# Reading a Two-Helix Binder Against a Helix-Turn-Helix Domain Protein

Start with a tyrosine. It sits on the target among leucines and isoleucines, a broad aromatic ring in a mostly aliphatic patch, with acidic and basic residues close by. A binder that covers this site has to satisfy both the grease and the charge.

The target is a helix-turn-helix domain protein, from a family best known for binding DNA. The binder is a 66-residue miniprotein that reaches the site with two helices joined by a loop. Every structure here is modelled, and every verdict on binding is a prediction that rests on a score of the modelled interface, not on a measurement.

Target sequence: MKRNQDENINKKHVGRRISTIRKRNFLTLIEFAEKVGASKSSVSDWEKGFRLPPEAALIKIAIMGNTSVDKLLYGDDINEIEELYKSLIKLPKKELIDLMIRVKEEKNVSKY

Starting binder sequence: PSLEEKIEFYKEEHISFMKDFKEEAKENEDRPLIHKFIIRLGNLFNKWMKEYIKELEEELKEEEAQ

This is the structural model for those sequences.
């Protein structure tokens, strides 16, 4: 999996997820750095979104957060969204348009 | 329904959906894969809706010319 140059990764959002995990474990930057095998300055850079953690650190952070590396990098919507988009662009234009109108109507009925 | 009624229906839906796409993109700014998907789908939908409405308008012109 491509990590550092994947344009689908928002480094600031990854940093916020890391910061959330650290704070939920009641850890300072120094304490967190020790647990994940990094420096305080590296953890600070990750949380600010300046760069991504290396794979080894991502794994440790994911375990700490009871989550996965992919959810840290991409949030909750891994790969399924790209496959859905690929499928949708293969539809004839009228079929995509009418499908979306029908879905919107079904969602509005569910609200009541 | 007449072609004129179909054209008005799709024009109204076009405006409504583009508003919905903007709102959904804003609500999902913190989820980069979903945000990107909403933007890409919205752009595709906008392009295809414009093309389909144009096709209906040309069909109407052909009916009026006969």
């Amino acid at each position: 999996m491509k990590r550092n140059q994947d344009e689908n990764i928002n480094k600031k959002h990854v940093g916020r997820r890391i910061s959330t995990i650290r704070k939920r474990n009641f850890l300072t930057l120094i304490e967190f750095a020790e647990k994940v095998g990094a420096s305080k300055s590296s953890v600070s850079d990750w949380e600010k979104g300046f760069r991504l953690p290396p794979e080894a650190a991502l794994i440790k952070i994911a375990i700490m957060g009871n989550t996965s590396v992919d959810k840290l990098l991409y949030g909750d919507d891994i790969n399924e969204i790209e496959e859905l988009y690929k499928s949708l662009i293969k539809l004839p234009k009228k079929e995509l348009i009418d499908l979306m109108i029908r879905v919107k109507e079904e969602k509005n009925v569910s609200k009541y | 329904p007449s072609l004129e009624e179909k054209i008005e229906f799709y024009k109204e839906e076009h405006i409504s959906f583009m508003k919905d796409f903007k709102e959904e993109a804003k609500e999902n700014e913190d989820r980069p894969l979903i945000h990107k998907f909403i933007i890409r789908l919205g752009n595709l939908f906008n392009k295809w809706m414009k093309e389909y409405i144009k096709e209906l308008e040309e069909e109407l012109k052909e009916e009026e010319a006969q």

That tyrosine is target Tyr85. In the starting model, binder Phe37 and Arg40, both on helix 2, pack against it, and Arg40 also forms a salt bridge with target Glu82. Further along helix 2, binder Phe45, Trp48 and Tyr52 cover target residues around Ile97, while Glu51 and Glu55 pair with target Lys93. Helix 1 brings Phe9, Tyr10, Phe17 and Phe21 to target Met100, Ile97 and Ile101, and its Ser16 and Asp20 reach target Lys104.

Each mutant below is compared with the working design, meaning the best one so far. Try to guess each result before you hear it.

## 1. Asp30 to Arg, Pro32 to Gly

We begin where the loop meets helix 2. Binder Asp30, in the loop, has no lasting contact with the target. Pro32, at the start of helix 2, only grazes target Asn8. The mutations are Asp30 to Arg, which reverses a charge, and Pro32 to Gly, which swaps a rigid residue for a flexible one.

This mutant ranks far worse, so the working design stays as it is. The model no longer places either new residue with confidence. The old contacts were so slight that they don't explain a drop this large, and the pair can't be separated.

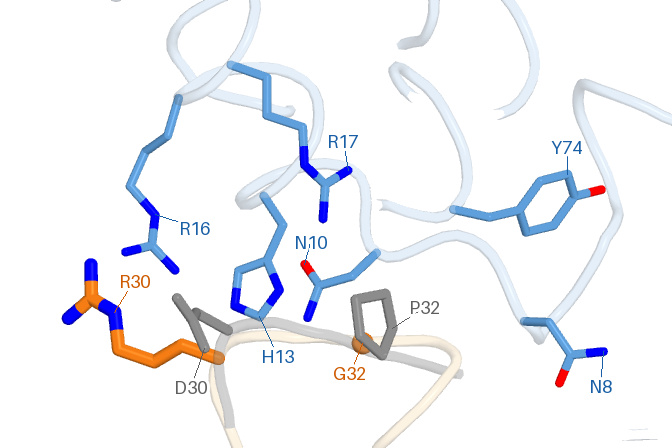
Asp30 to Arg and Pro32 to Gly, with the variant laid onto the earlier design's pose, near target Asn8, Arg17 and Tyr74; the old side chains are gray, the new ones orange and the target's residues blue. Dashes in these pictures mark polar contacts in a single prediction; the text counts only contacts that most of the models share.

## 2. Glu29 to Thr

One step back in the loop is binder Glu29, which also lacks a stable partner on the target. The mutation is Glu29 to Thr, trading a charged side chain for a small polar one.

The prediction hardly moves: the mutant ranks about level with the working design, which is kept. Thr29 finds no lasting contact either. A position that touches nothing probably has little to lose.

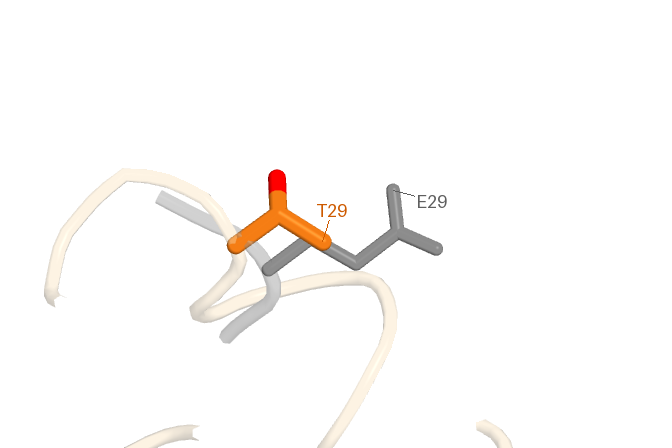
Glu29 to Thr, where no target residue is close enough to be drawn.

## 3. Leu33 to Gln, Leu41 to Ile

Now onto helix 2 proper. Binder Leu33 packs on target Asn8, Tyr74 and Ile78, and Leu41 packs on target Leu88. The mutations are Leu33 to Gln, which makes a greasy side chain polar, and Leu41 to Ile, which only changes its shape.

The mutant comes out behind in the prediction, and both leucines stay. Neither replacement is placed with confidence. A polar glutamine is likely a poor match for Ile78, but the isoleucine came along with it, so the blame can't be assigned.

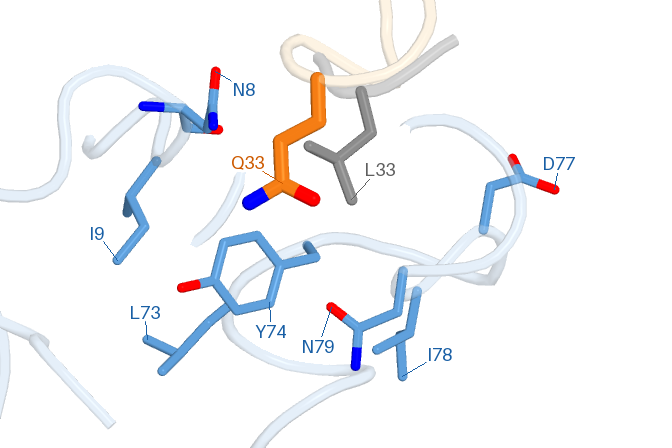
Leu33 to Gln, with the variant laid onto the earlier design's pose, near target Asn8, Tyr74, Asp77 and Ile78.

## 4. Phe37 to Ala

Binder Phe37 lies in the middle of the patch we opened with, packed on target Ile81, Leu84 and Tyr85. The mutation is Phe37 to Ala, which cuts a full ring down to a methyl group.

This single change is predicted to impair binding, and Phe37 remains. The model has no dependable placement for Ala37. The likely reason is size: alanine is too small to fill the space the ring occupied.

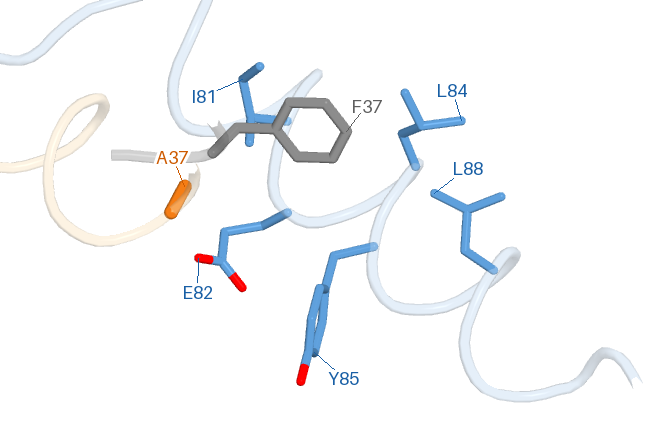
Phe37 to Ala, near target Ile81, Leu84, Tyr85 and Leu88.

## 5. Glu13 to Phe

Back on helix 1, binder Glu13 rests against target Ile101, using the carbon chain beneath its charged group. The mutation is Glu13 to Phe. On paper, an aromatic ring beside an isoleucine sounds attractive.

The mutant ranks worse, and the working design doesn't change. Phe13 isn't confidently placed. Perhaps the larger ring doesn't fit the space that glutamate fills, though the contacts alone don't settle it.

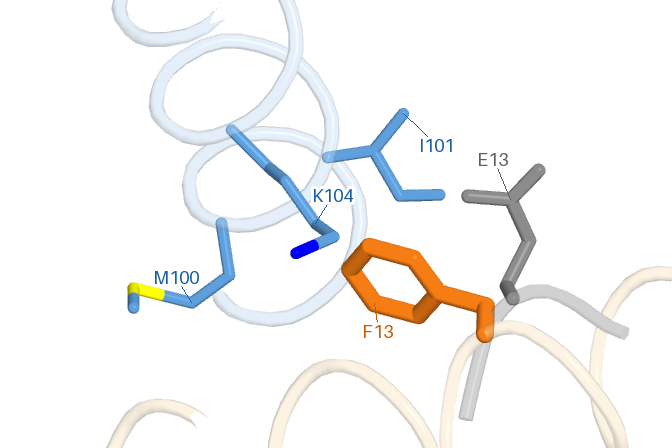
Glu13 to Phe, near target Met100, Ile101 and Lys104.

## 6. Leu33 to Ile, Phe37 to Met

Two familiar positions return together. Binder Leu33 still packs on target Asn8, Tyr74 and Ile78, and Phe37 on target Ile81, Leu84 and Tyr85. The mutations are Leu33 to Ile and Phe37 to Met, and both keep the surface hydrophobic.

Even so, the prediction goes against the mutant, and neither mutation is carried forward. Neither new side chain has a trustworthy position in the model. Methionine is greasy and fairly long but has no ring, which may matter beside Tyr85; the share owed to isoleucine is unknown.

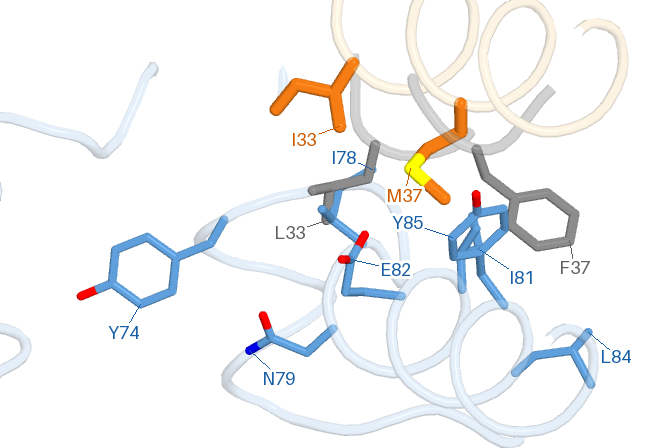
Leu33 to Ile and Phe37 to Met, near target Tyr74, Ile78, Ile81, Leu84 and Tyr85.

## 7. Asp20 to Phe, Asp30 to Arg

On helix 1, binder Asp20 forms a salt bridge with target Lys104. In the loop, Asp30 still has no steady partner. The mutations are Asp20 to Phe, which gives up a charge pair for a ring, and Asp30 to Arg, seen once before in other company.

This mutant comes out ahead in the prediction and becomes the working design, with Phe20 and Arg30 both carried forward. Phe20 packs on target Lys104 and Lys107, while Arg30 makes no steady contact. Nearby, Glu13 gains a salt bridge with Lys104 and Glu24 gains one with Lys107, although Tyr10 and Glu13 lose their packing on Ile101. A ring can lie against the carbon chains of lysines while glutamates answer their charges, which may be the benefit, but the two mutations weren't tested apart.

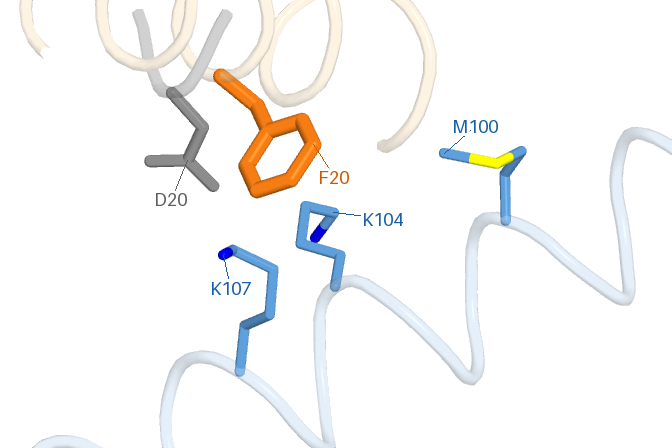
Asp20 to Phe, near target Met100, Lys104 and Lys107.

## 8. Ser16 to Ala, Phe17 to Trp

Next to that new ring, binder Ser16 hydrogen-bonds to target Lys104, and Phe17 packs on target Met100, Ile101 and Lys104. The mutations are Ser16 to Ala, which removes a hydroxyl, and Phe17 to Trp, which enlarges the aromatic group.

The mutant ranks far worse, and Ser16 and Phe17 are retained. Neither replacement is confidently positioned. Alanine's side chain can't hydrogen-bond to Lys104, and tryptophan may be too bulky here; the pair leaves both explanations open.

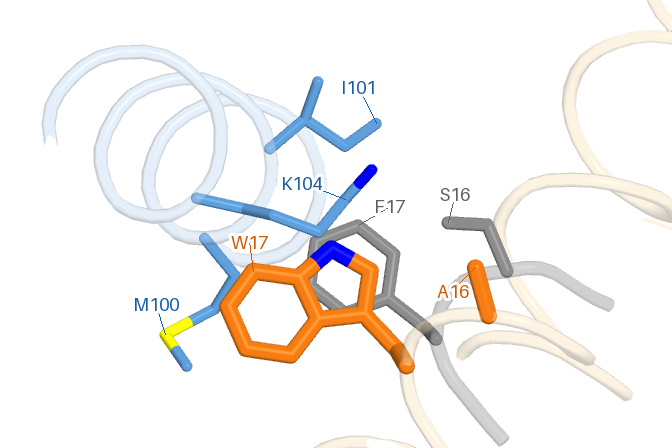
Phe17 to Trp and Ser16 to Ala, near target Met100, Ile101 and Lys104.

## 9. Glu55 to Tyr

Toward the far end of helix 2, binder Glu55 forms a salt bridge with target Lys93. The mutation is Glu55 to Tyr, a ring in place of a negative charge.

It is predicted to impair binding, so Glu55 stays. Tyr55 finds no stable contact with the target, and two other contacts disappear: Leu33 with Asp77, and the packing of Glu51 on Lys93. The simplest reading is that Lys93 prefers a negative partner at this position.

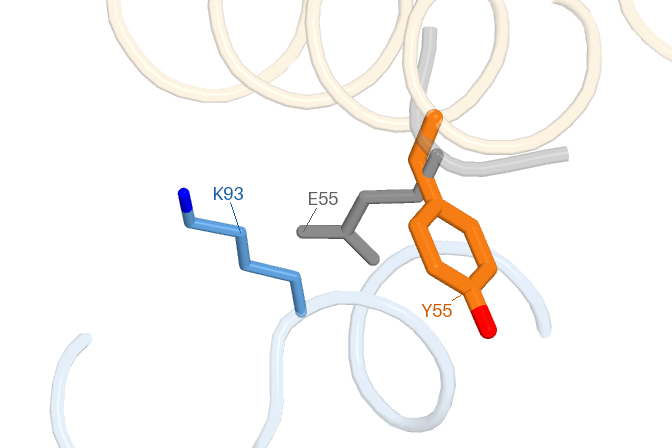
Glu55 to Tyr, near target Lys93.

## 10. Leu44 to His

In the middle of helix 2, binder Leu44 packs on target Tyr85 and Ile89. The mutation is Leu44 to His, which puts a more polar, ring-shaped side chain into a greasy neighborhood.

The mutant ranks better, and His44 joins the working design. Yet His44 packs only on Ile89 and loses Tyr85. The contacts don't explain the gain, so it is safer to note the result than to build a rule on it.

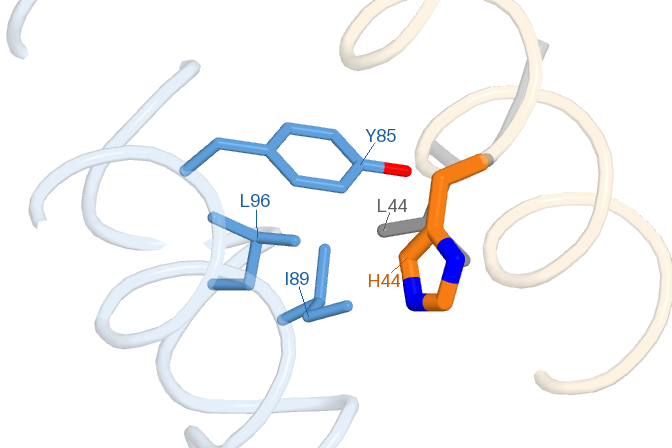
Leu44 to His, near target Tyr85, Ile89 and Leu96.

## 11. Arg40 to His

Binder Arg40 does two jobs, pairing with target Glu82 and packing on target Tyr85. The mutation is Arg40 to His, alone.

The prediction falls far behind, and Arg40 is kept. His40 still packs on Tyr85, but the salt bridge with Glu82 is gone. Histidine is shorter than arginine and often uncharged, so the lost charge pair is the likely cost.

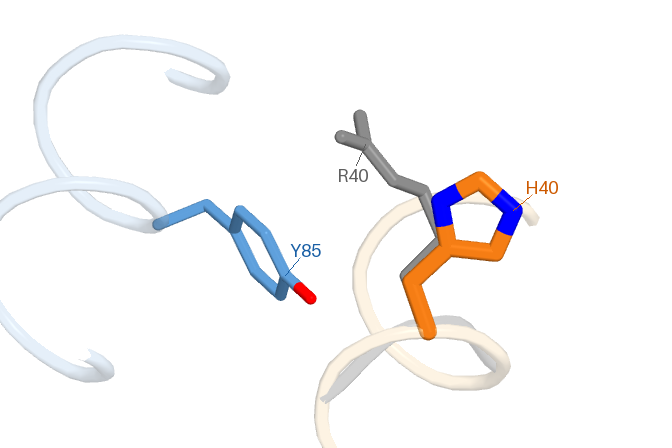
Arg40 to His, with the old binder laid onto the new pose, near target Tyr85.

## 12. Arg40 to Lys, Glu51 to Lys

The same arginine changes again, this time to another positive residue. Its partner in this mutant is binder Glu51, which packs on and forms a salt bridge with target Lys93. The mutations are Arg40 to Lys and Glu51 to Lys.

Again the mutant ranks far worse, and both original residues remain. Lys40 keeps the salt bridge with Glu82 and the packing on Tyr85. Lys51 still packs on Lys93 but sets positive against positive, a plausible source of the loss, though a cost from Lys40 can't be excluded.

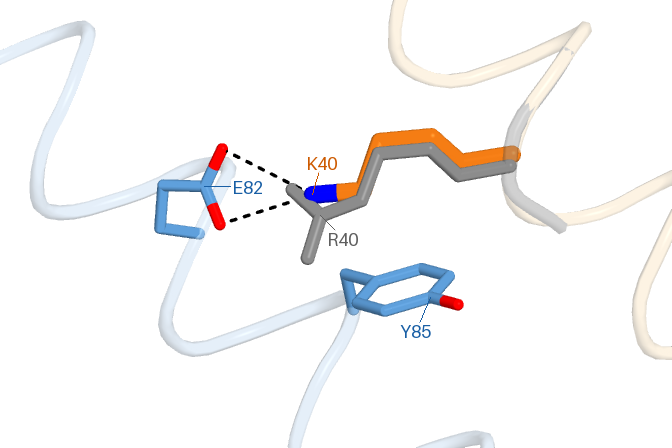
Arg40 to Lys, near target Glu82 and Tyr85.

## 13. Arg31 to His, Met49 to Glu

In the loop, binder Arg31 comes only marginally close to target Asp6, Glu7 and Asn8. On helix 2, Met49 packs on target Ile97. The mutations are Arg31 to His and Met49 to Glu.

This mutant is predicted to bind less well, and neither mutation is adopted. His31 keeps just a fringe contact with Asn8, and Glu49 still packs on Ile97. A charge beside an isoleucine is a likely handicap, but the change at 31 may contribute too.

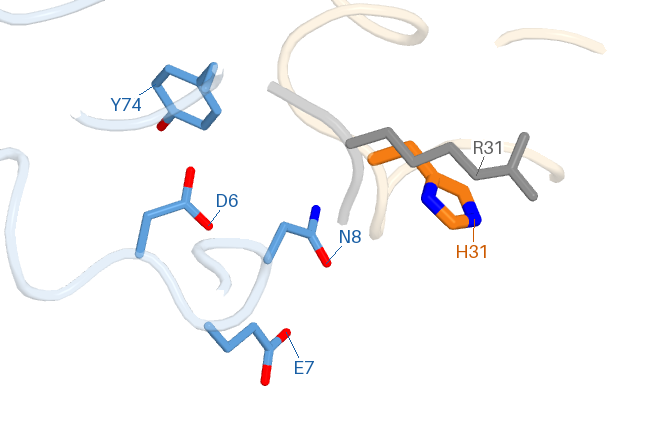
Arg31 to His, near target Asp6, Glu7, Asn8 and Tyr74.

## 14. Phe17 to His, Tyr52 to Ala

Here each helix changes once. Binder Phe17 packs on target Met100, Ile101 and Lys104, and Tyr52 packs on target Lys94 and Ile97. The mutations are Phe17 to His and Tyr52 to Ala.

The mutant comes out far behind, leaving Phe17 and Tyr52 in place. Neither new side chain is modelled with confidence. Both mutations reduce hydrophobic bulk, which probably hurts, but nothing here tells us which matters more.

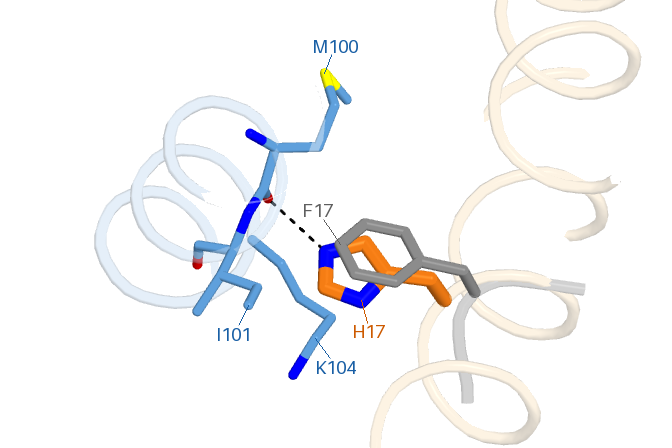
Phe17 to His, near target Met100, Ile101 and Lys104.

## 15. Leu41 to Arg, Tyr52 to Trp

Binder Leu41 now packs on target Tyr85 and Leu88, and Tyr52 on Lys94 and Ile97 as before. The mutations are Leu41 to Arg, adding a charge, and Tyr52 to Trp, adding a larger ring.

Once more the ranking is far worse, and the working design holds. Both replacements lack a reliable placement. An arginine facing a leucine is an unfavorable match and a reasonable suspect; the tryptophan's effect stays hidden behind it.

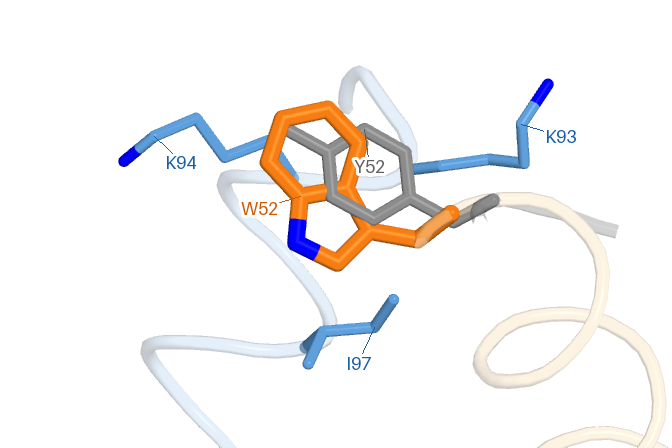
Tyr52 to Trp, near target Lys93, Lys94 and Ile97.

## 16. Phe37 to Leu

Binder Phe37 now touches target Ile81, Leu84, Tyr85 and Leu88. The mutation is Phe37 to Leu, on its own: still hydrophobic, but with no ring.

The mutant ranks far worse, so Phe37 stays. Leu37 has no confident position in the model. Leucine is smaller than phenylalanine and not aromatic, and this patch seems to need what the ring supplies.

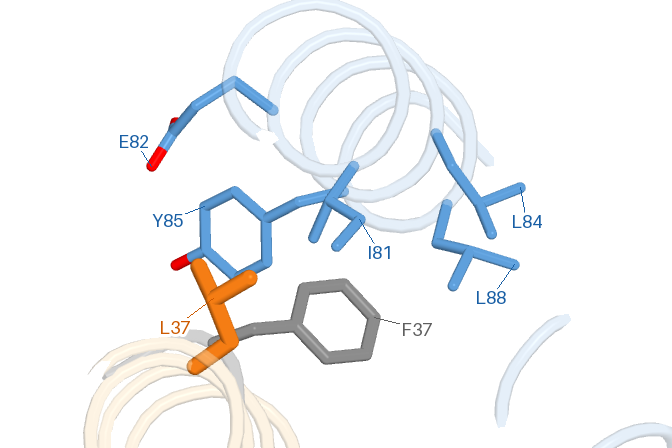
Phe37 to Leu, near target Ile81, Leu84, Tyr85 and Leu88.

## 17. Pro32 to Gly, Lys36 to Arg

We return to the start of helix 2. Binder Pro32 makes only passing contact with target Asp6 and Tyr74, and Lys36 has no steady partner. The mutations are Pro32 to Gly, now in a design that already carries Arg30, and Lys36 to Arg.

This mutant is predicted to improve binding by a large margin, and both mutations enter the working design. The backbone of Gly32 hydrogen-bonds to target Asp6 and Asn8, and Arg36 forms a salt bridge with target Asp70. Arg30 gains a salt bridge and a backbone-to-backbone hydrogen bond with target Glu7, and the backbone of Leu33 hydrogen-bonds to Asn8. Glycine's flexibility may let the chain settle against the target, while arginine supplies charge for Asp70; how the gain divides is unknown.

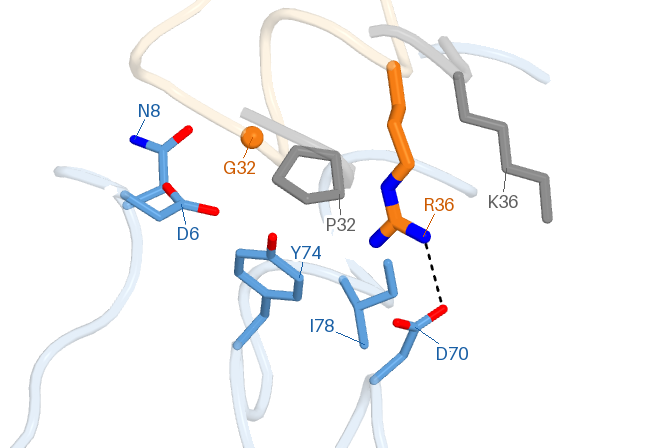
Pro32 to Gly and Lys36 to Arg, near target Asp6, Asn8, Asp70, Tyr74 and Ile78.

## What this target wants from a binder

The last mutant is the overall best, and its prediction is far ahead of the starting design's. It carries five mutations: Asp20 to Phe, Asp30 to Arg, Pro32 to Gly, Lys36 to Arg and Leu44 to His.

Final binder sequence: PSLEEKIEFYKEEHISFMKFFKEEAKENERRGLIHRFIIRLGNHFNKWMKEYIKELEEELKEEEAQ

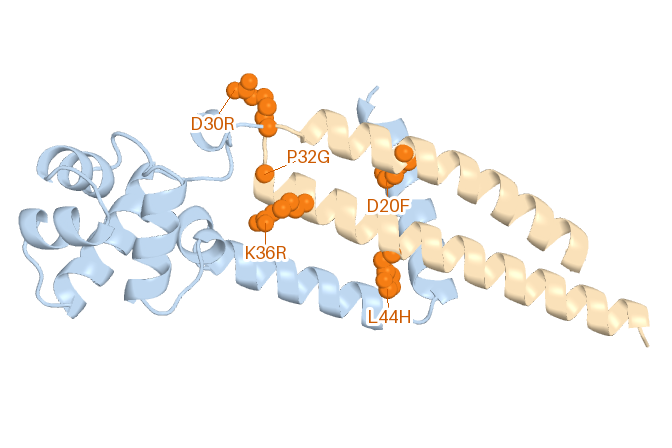
The whole final complex, with the target in pale blue, the binder in pale orange and the side chains that differ from the start as orange spheres.

The clearest lesson is at binder position 37. The predictions favor phenylalanine against target Ile81, Leu84, Tyr85 and Leu88: alanine and leucine each fail alone, and methionine fares poorly in a pair. Leucines at 33 and 41, Phe17 and Tyr52 also look worth keeping, with less certainty, because their replacements were only tried in pairs. Phe9, Phe21, Phe45 and Trp48 pack in the final model too, but were never varied.

Charge needs equal care. Position 40 favors arginine, which pairs with target Glu82 and packs on Tyr85; histidine alone does badly, and lysine is unresolved. Glutamate suits position 55, opposite target Lys93, and probably 51 as well. Near target Lys104 and Lys107, the predictions favor Phe20 with Glu13 and Glu24 around it. Where target Glu7 and Asp70 wait, arginines at 30 and 36 find partners.

The start of helix 2 depends on its surroundings. Gly32 appears in a mutant that ranks far worse and in another that ranks far better, so judge it with its neighbors. His44 helps in the prediction for reasons the contacts don't show.

What to avoid, then, is shrinking the ring at 37, giving up the charge at 40 or 55, and, more tentatively, placing a positive residue opposite Lys93 or a polar one in the leucine positions.